# Mutating a minibinder against N-glycosylase/DNA lyase

The target is N-glycosylase/DNA lyase.

Target sequence: MRELKGVRFKKNKAKYIIEARKTFTRENEIRIKSVISSFSDSKKAREWLVKNVKGMGYKEASHFLRNIGFGEDLAILDRHILKNLRLLGVIEDIPKTLTKKRYMEIENKMRKFSRKIGIPLSHLDLLFWSKETGEIFK

Starting binder sequence: QDELFRKLFIEAFIILYEQAKENYDKGDLSGIDEDKFAKIAKEILKKYGVDDPKVIKQFLRLVAILAVAIKNFRKFKPVLQSVYNFVKKEQ

Here is the predicted structure of the unmutated complex.
């Protein structure tokens, strides 16, 4: 097994990274892309990923679909995005646990806000990311 | 009401982007100061006669988020340009 360069993990984190790599092996990626191509609805494709790919949560599945051009209307709800949504009053609180129900509710609120300001959800995501990156690297 | 908020955002973004791009093209690294962001936002609110405190608060917070990216225009130019092109095309 090839060691992950530039990263030294605690035992538990290394185990999860190895498991994620097994999930995303080349053969699995080809099979997953074949299944994904059968969906016309990116939300349904995401549900399939979460249910059928070990180690795949909603954030990871949304990111995967975004990377292959099928997730432009799916939110990648990391801590930076949640902070900006709270700042804007789109959500009142950042949940301690991001359950399926909570993920869908926040995503819908973010989508409604992106429509309100007139840009796609993916563009709003990029603007939020640039704010957090700017603060971190000042 | 959604149409109004969209106009507020689009106008703020275009003004800030174009000022930042002009400064960038001239090699001016001073950027746009914090008082100018607030002044532009207040002028836009006045132009459209916005009095609802909830709308004002949300808009000012949105402009504050934009200000961070705009102040770092050199670093975030590809993102800002992508948004600018989208906004101009949809007008």
């Amino acid at each position: 097994m090839r060691e992950l360069k530039g990263v030294r993990f605690k035992k538990n984190k290394a185990k999860y990274i190895i498991e994620a790599r097994k999930t995303f092996t080349r053969e699995n990626e080809i099979r997953i892309k074949s299944v994904i191509s059968s969906f016309s609805d990116s939300k349904k494709a995401r549900e399939w990923l979460v249910k059928n790919v070990k180690g795949m949560g909603y954030k990871e599945a949304s990111h995967f679909l975004r990377n292959i051009g099928f997730g432009e209307d799916l939110a990648i709800l990391d801590r930076h995005i949640l902070k900006n949504l709270r700042l804007l009053g789109v959500i009142e609180d950042i949940p301690k646990t991001l359950t399926k129900k909570r993920y869908m509710e926040i995503e819908n609120k973010m989508r409604k806000f992106s429509r309100k300001i007139g840009i796609p959800l993916s563009h709003l995501d990029l603007l939020f990311w640039s704010k957090e990156t700017g603060e971190i690297f000042k | 009401q959604d149409e109004l908020f969209r106009k507020l955002f689009i106008e703020a973004f275009i003004i800030l982007y174009e000022q930042a791009k002009e400064n960038y093209d001239k090699g001016d690294l001073s950027g746009i100061d914090e008082d100018k962001f607030a002044k532009i936002a207040k002028e836009i609110l006045k132009k459209y006669g916005v009095d609802d405190p909830k709308v004002i608060k949300q808009f000012l917070r949105l402009v504050a988020i934009l200000a961070v990216a705009i102040k770092n225009f050199r670093k975030f130019k590809p993102v800002l340009q992508s948004v600018y092109n989208f906004v101009k095309k949809e007008q």

All structures and binding outcomes here are computed predictions, not experimental measurements.

## 1. Phe76Tyr

Phe76, on the binder's fourth helix, packs against the target's Ser130 and Thr133. With Phe76Tyr, the binder likely ranks alongside the parent sequence (the best design so far), which is kept. Tyrosine hydrogen-bonds to the Ser130 backbone but loses Thr133, perhaps an even trade.

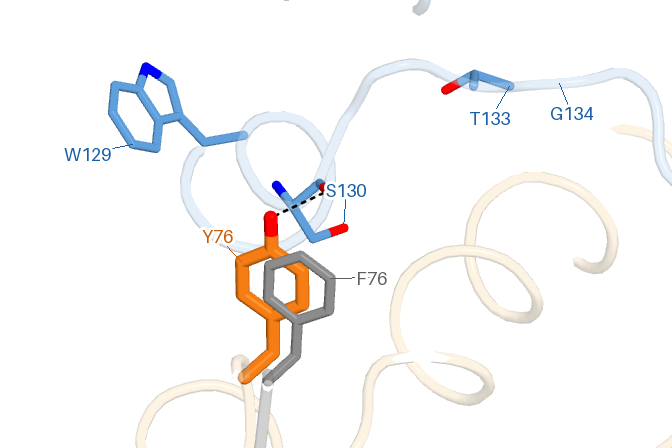
Phe76Tyr near Ser130 and Thr133, with the old side chain gray, the new one orange and target residues blue. Each close-up shows one of several predicted models, with close polar atoms joined by dashes; only those that persist from model to model count as bonds in the text.

## 2. Lys75Tyr and Val87Glu

On helix 4, Lys75 grazes the target's Thr133 and Val87 grazes its Ile119. This mutant is predicted to bind far more weakly than the parent sequence and is dropped. Tyr75 reaches the target's Phe137, but Glu87 sets a carboxylate against Ile119, and the binder's Val83 loses target Leu127. Charge on a hydrophobic surface is a plausible cost.

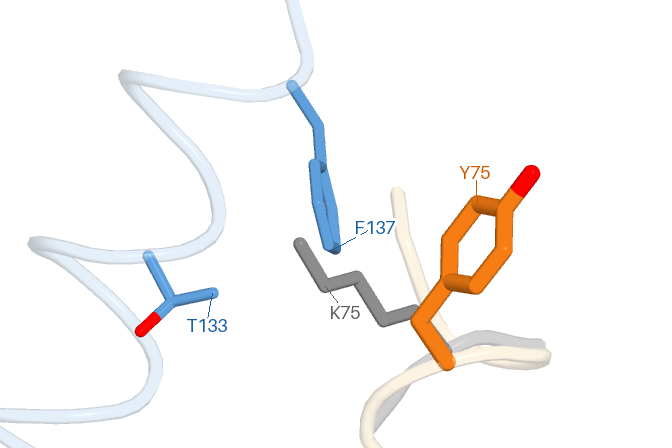
Lys75Tyr with the target's Thr133 and Phe137.

## 3. Phe9Arg

Phe9, on helix 1, rests on the target's Ile117 and Ile119. In predicted binding, the parent sequence beats Phe9Arg by a wide margin and stays. The mutant has no reliable docked arrangement, probably because two isoleucines offer nothing to compensate a buried charge.

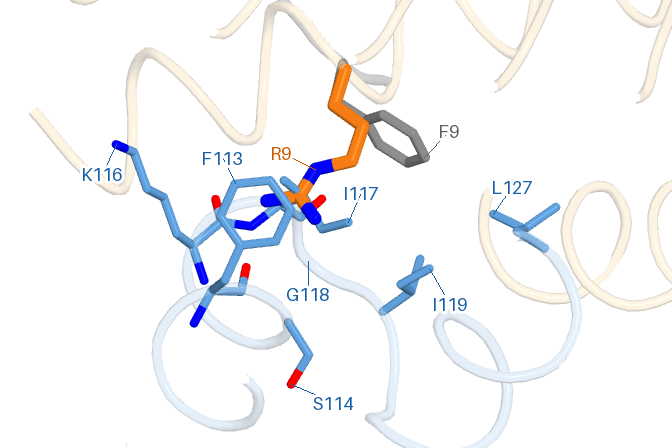
Phe9Arg laid onto the parent's pose, near target Ile117, Ile119 and Leu127.

## 4. Arg61Tyr and Ile65Met

On helix 3, Arg61 packs against target Leu87 and hydrogen-bonds to its backbone, while Ile65 touches Asn84, Leu87, Leu88, Phe128 and Lys131. With both mutations in place, modelled binding is much weaker, so the parent sequence stands. The binder cannot be placed with confidence. Flexible methionine may fill the site poorly, though tyrosine could also be responsible.

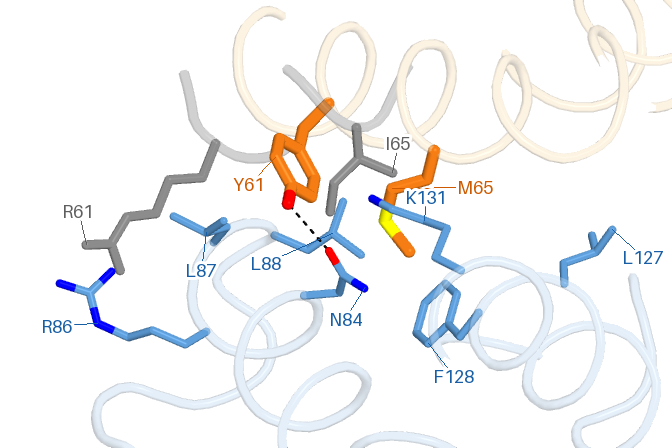
Ile65Met and Arg61Tyr near target Asn84, Leu87, Leu88, Phe128 and Lys131.

## 5. Phe76Asn and Phe86Lys

Both rings are on helix 4, Phe76 against the target's Ser130 and Thr133, and Phe86 against Ile119 and Pro120. The mutant likely ranks level with the parent sequence, which is retained. Asn76 keeps Ser130, Lys86 finds no lasting partner, and binder Val83 loses Leu127. Neither ring seems essential.

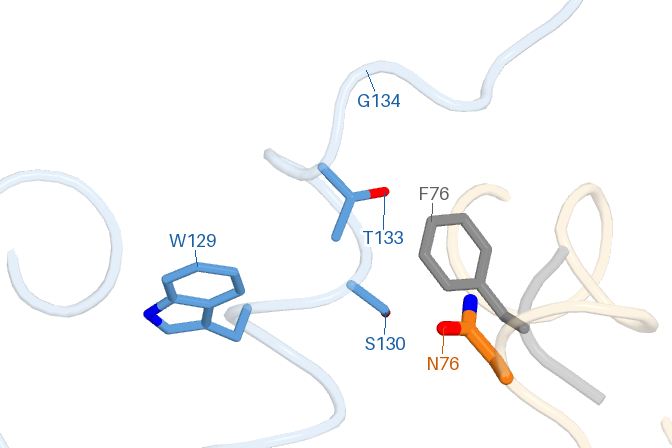
Phe76Asn beside target Ser130 and Thr133.

## 6. Phe9Leu and Leu66Ile

Phe9 spans the target's Ile117 and Ile119, while Leu66, on helix 3, has no stable target contact. This mutant is expected to bind more weakly than the parent sequence and is discarded. Leu9 reaches only Ile117, and Ile66 just brushes Leu127. The binder's Phe5 and Ile65 also lose contacts, so leucine may be too small to seat the interface.

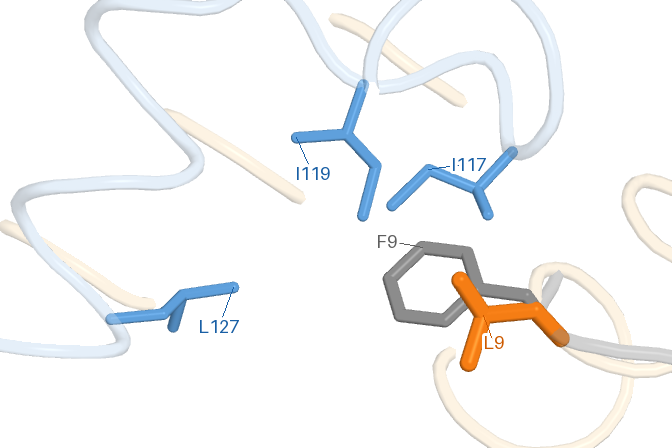
Phe9Leu with target Ile117, Ile119 and Leu127.

## 7. Ile65Val and Val79Ile

Ile65 lies among the target's Asn84, Leu87, Leu88, Phe128 and Lys131, and Val79, on helix 4, touches Leu126. Predicted binding favors the parent sequence, which stays. Val65 keeps only Phe128 and Lys131, while Ile79 keeps Leu126 and adds target Leu4. The shorter side chain at 65 is the likelier cause.

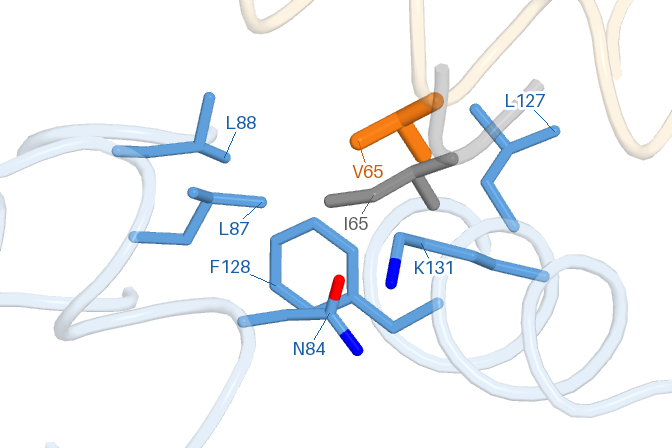
Ile65Val among target Asn84, Leu87, Leu88, Phe128 and Lys131.

## 8. Phe5Trp

Phe5, on helix 1, covers the target's Phe113, Lys116 and Ile117. With Phe5Trp in place, computed binding is about the same, and the parent sequence is kept. Tryptophan touches only Lys116, and binder Arg6 loses its hydrogen bond to the Arg115 backbone. The contacts do not explain the tie.

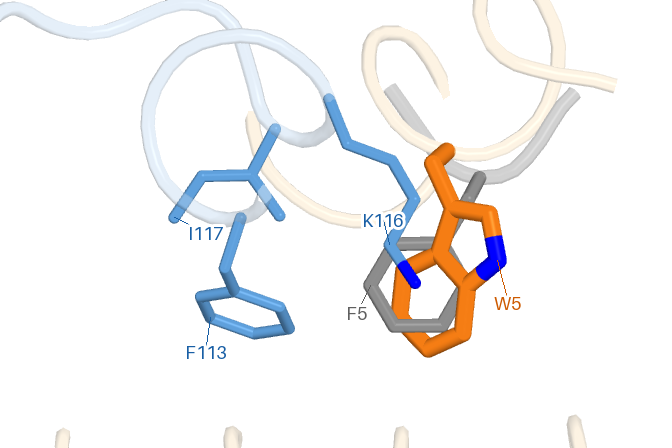
Phe5Trp beside target Phe113, Lys116 and Ile117.

## 9. Phe9Trp and Gln58Glu

Phe9 sits on the target's Ile117 and Ile119. Gln58, on helix 3, packs against Phe113 and hydrogen-bonds to Lys116 and the Leu88 backbone. The mutant likely ranks below the parent sequence and is set aside.

Trp9 keeps both isoleucines and adds a hydrogen bond to the Ile117 backbone. Glu58 forms a salt bridge with Lys116 but cannot donate to a backbone carbonyl as glutamine can. Binder residues 5, 58 and 62 all lose Phe113, which may outweigh the new polar contacts.

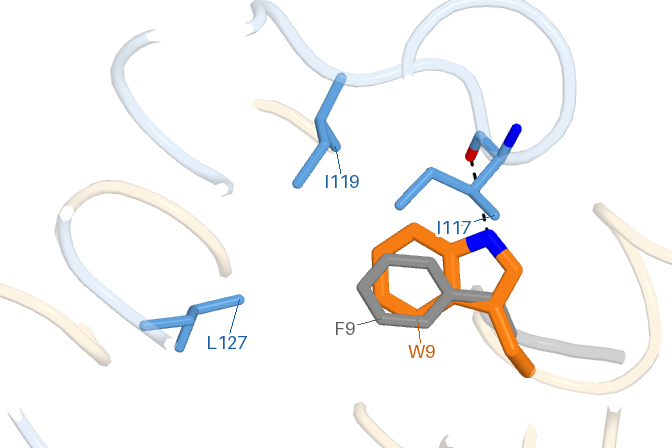
Phe9Trp with target Ile117, Ile119 and Leu127.

## 10. Phe13Tyr and Glu90Leu

Neither Phe13, on helix 1, nor Glu90, at the end of helix 4, makes lasting contact with the target. This mutant is predicted to bind more strongly and becomes the parent sequence. Tyr13 brushes Leu127, Leu90 packs on Gly118, and the binder's Ala69 reaches Ser130. Leucine may suit the exposed backbone of a glycine loop, but either mutation could supply the gain.

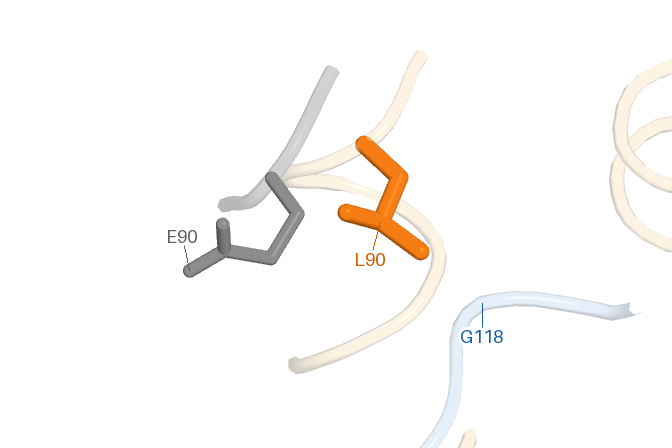
Glu90Leu beside the target's Gly118.

## 11. Phe86Tyr and Val87Lys

Phe86 now rests on the target's Pro120 and His123, and Val87 skims Ile119. In predicted binding, the parent sequence has a large advantage and remains. Tyr86 shifts to Gly118, while Lys87 lies on Ile119 and hydrogen-bonds to the backbone of Ile117 and Gly118. Binder Val83 loses Leu127, as in mutant 2, suggesting that either charge at 87 disturbs helix 4, although neither is tested alone.

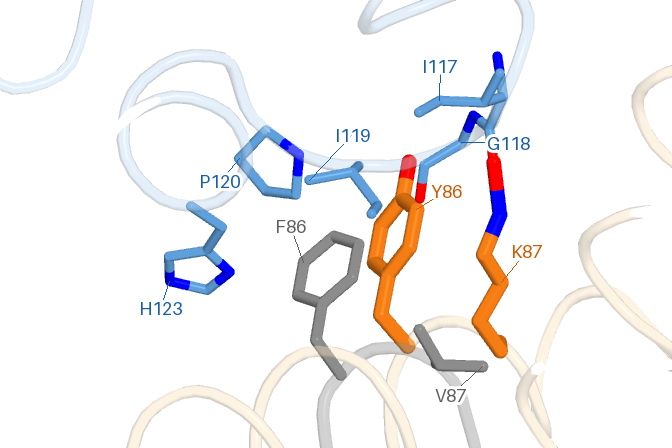
Phe86Tyr and Val87Lys along target Ile117 to Pro120 and His123.

## 12. Asp33Thr

Asp33 lies in a binder loop clear of the target. With Asp33Thr, modelled binding is about the same, so the parent sequence stays. Threonine makes no contact either. Binder Ser82 loses its hydrogen bond to His123, apparently at little cost.

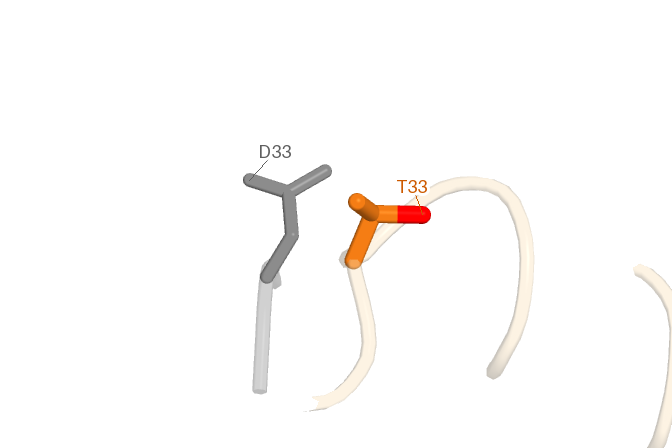
Asp33Thr, with no target residue close enough to draw.

## 13. Ser82Thr and Phe86Arg

On helix 4, Ser82 hydrogen-bonds to the target's His123, and Phe86 packs on Pro120 and His123. The mutant likely ranks above the parent sequence and replaces it. Thr82 trades the hydrogen bond for packing on His123. Arg86 keeps both of the ring's contacts and adds a hydrogen bond to the Gly118 backbone. Arginine may pack and bond where lysine did not, though threonine could share the credit.

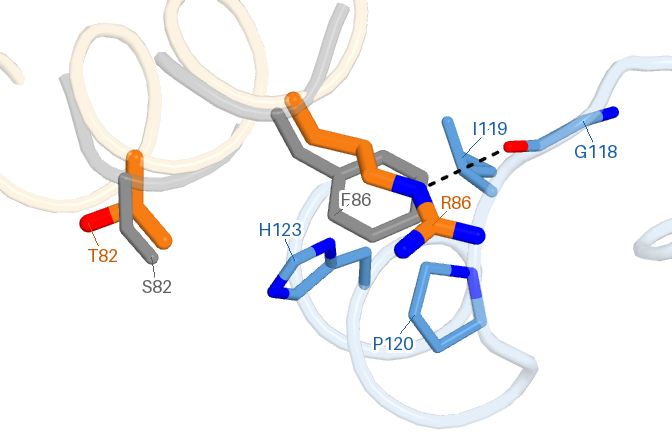
Phe86Arg and Ser82Thr near target Gly118, Pro120 and His123.

## 14. Leu62Ile and Arg86Leu

Leu62, on helix 3, contacts the target's Leu88 and Phe113, while Arg86 engages Gly118, Pro120 and His123. This mutant is expected to bind much more weakly than the parent sequence and is dropped. Ile62 keeps both partners, but Leu86 retains only Pro120. That points to the loss of arginine, although altered branching at 62 may also matter.

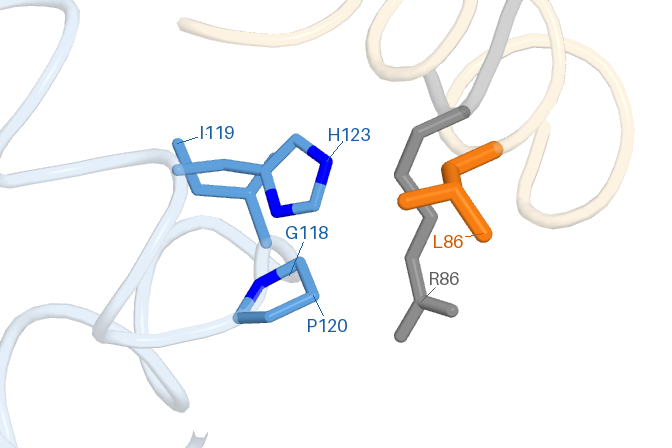
Arg86Leu near target Gly118, Pro120 and His123.

## 15. Phe5Asp and Phe9Tyr

Together, these helix 1 rings cover the target's Phe113, Lys116, Ile117 and Ile119. Predicted binding strongly favors the parent sequence, which is kept. No dependable complex emerges for the mutant. A carboxylate and a hydroxyl would probably both be costly to bury on this largely hydrophobic patch.

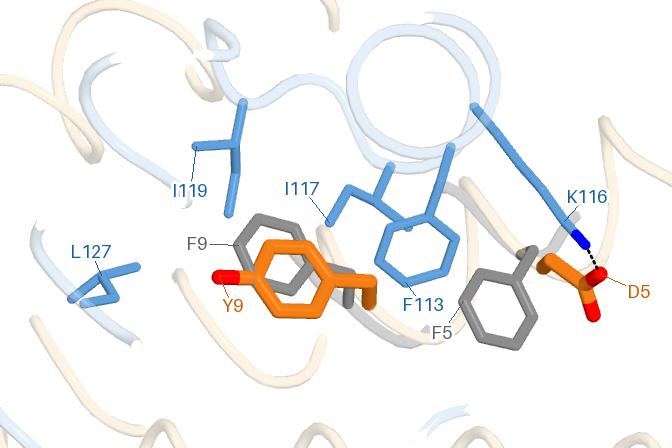
Phe9Tyr and Phe5Asp near target Phe113, Lys116, Ile117 and Ile119.

## 16. Ala69Val

Ala69, on helix 3, now touches the target's Lys131. With Ala69Val in place, computed binding is stronger, and the mutant becomes the parent sequence. Valine packs on both Ser130 and Lys131, probably filling space that alanine leaves open. On the binder's helix 4, Lys75 gains a hydrogen bond to the Gly134 backbone, and Val83 and Arg86 reach Ile119.

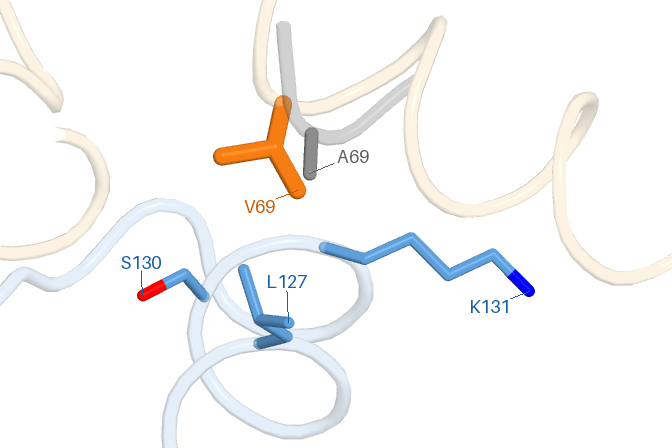
Ala69Val with target Leu127, Ser130 and Lys131.

## 17. Gln58Leu and Ile65Gln

Gln58 hydrogen-bonds to the target's Lys116 and Leu88 backbone and touches Phe113. Ile65 packs on Asn84, Leu88, Phe128 and Lys131. The mutant likely ranks far below the parent sequence, which stands. Leu58 keeps only Phe113, and Gln65 hydrogen-bonds to Lys131 but loses Asn84 and Phe128. The swap seems to mismatch both sites, removing hydrogen bonds from one and burying an amide in the other.

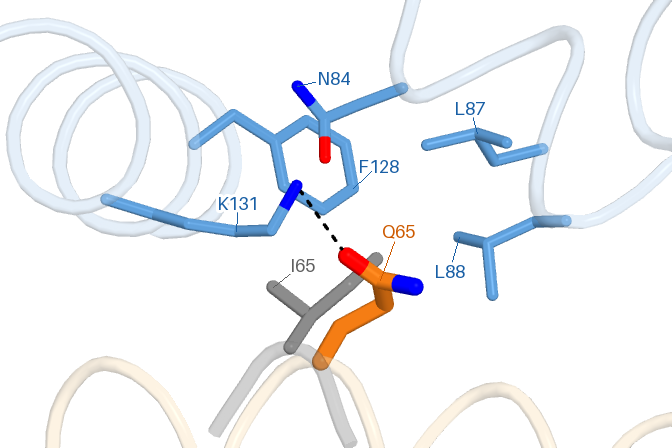
Ile65Gln among target Asn84, Leu88, Phe128 and Lys131.

## 18. Arg61Ala and Lys75Arg

Arg61 hydrogen-bonds to the target's backbone at Leu87, and Lys75 does so at Gly134. This mutant is predicted to bind about as strongly as the parent sequence and is not adopted. Ala61 packs on Leu88, while Arg75 keeps its hydrogen bond and adds a salt bridge with Glu135. A loss and a gain could cancel, or both could be negligible.

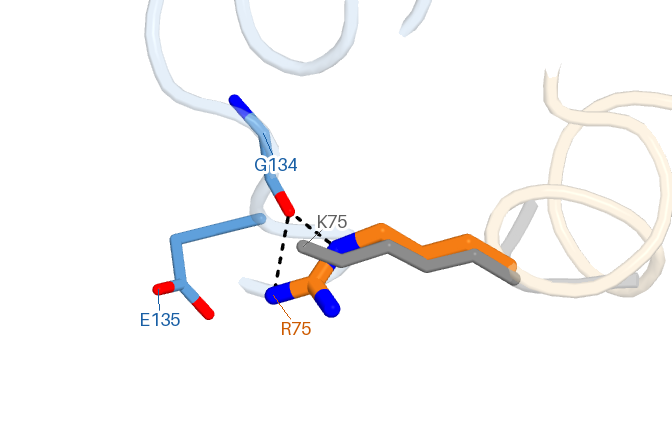
Lys75Arg beside target Gly134 and Glu135.

## 19. Arg61Ala

Here only Arg61, with its hydrogen bond to the target's Leu87 backbone, is changed. Predicted binding is a tie, and the parent sequence stays. Alanine again touches Leu88. The hydrogen bond therefore looks dispensable, and by inference the salt bridge in mutant 18 adds little.

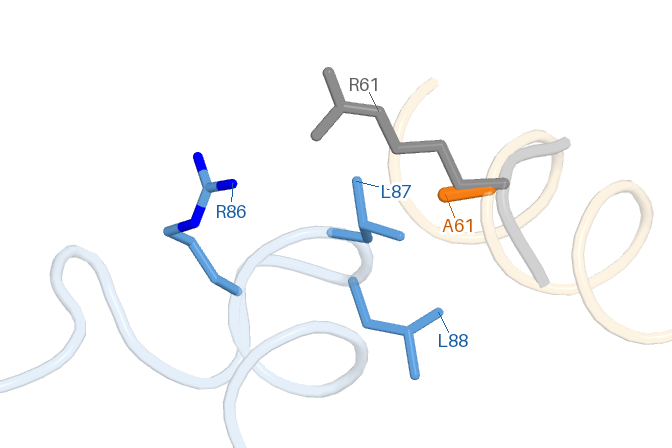
Arg61Ala near target Arg86, Leu87 and Leu88.

## What the target wants

The best design is mutant 16, which carries Phe13Tyr, Ala69Val, Ser82Thr, Phe86Arg and Glu90Leu. It has a confidently modelled interface and is predicted to bind far better than the starting binder.

Final binder sequence: QDELFRKLFIEAYIILYEQAKENYDKGDLSGIDEDKFAKIAKEILKKYGVDDPKVIKQFLRLVAILAVVIKNFRKFKPVLQTVYNRVKKLQ

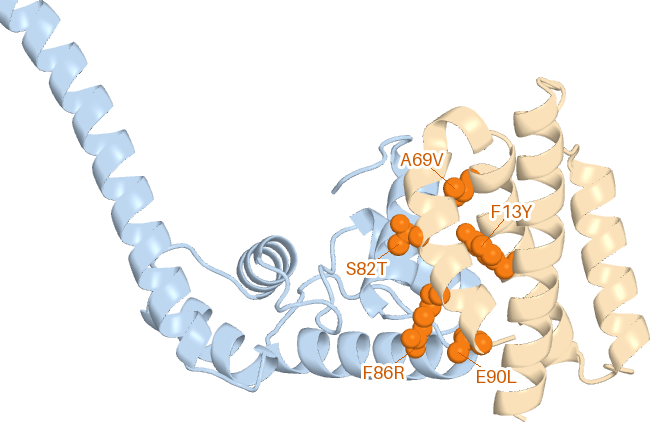
The final complex, with the target pale blue, the binder pale orange and side chains that differ from the start as orange spheres.

The predictions favor a closely fitted hydrophobic center: binder Phe9 on the target's Ile117 and Ile119, an aromatic ring at 5, and Ile65 against Leu88 and Phe128. Beside it, they favor Gln58 hydrogen-bonding to the Leu88 backbone and Lys116, and Val69 filling the space by Ser130 and Lys131. Of these, only positions 5, 9 and 69 are tested alone.

Along the target's Gly118 to His123, they favor an arginine at 86 that both packs and hydrogen-bonds, together with Thr82, and Leu90 together with Tyr13. Positions 33, 75 and 76 tolerate some change, and 61 accepts alanine.

The predictions argue against charge at 9, probably also at 5 and 87, and against resizing or adding polarity at 9 or 65. A new hydrogen bond or salt bridge does not appear to repay lost central packing.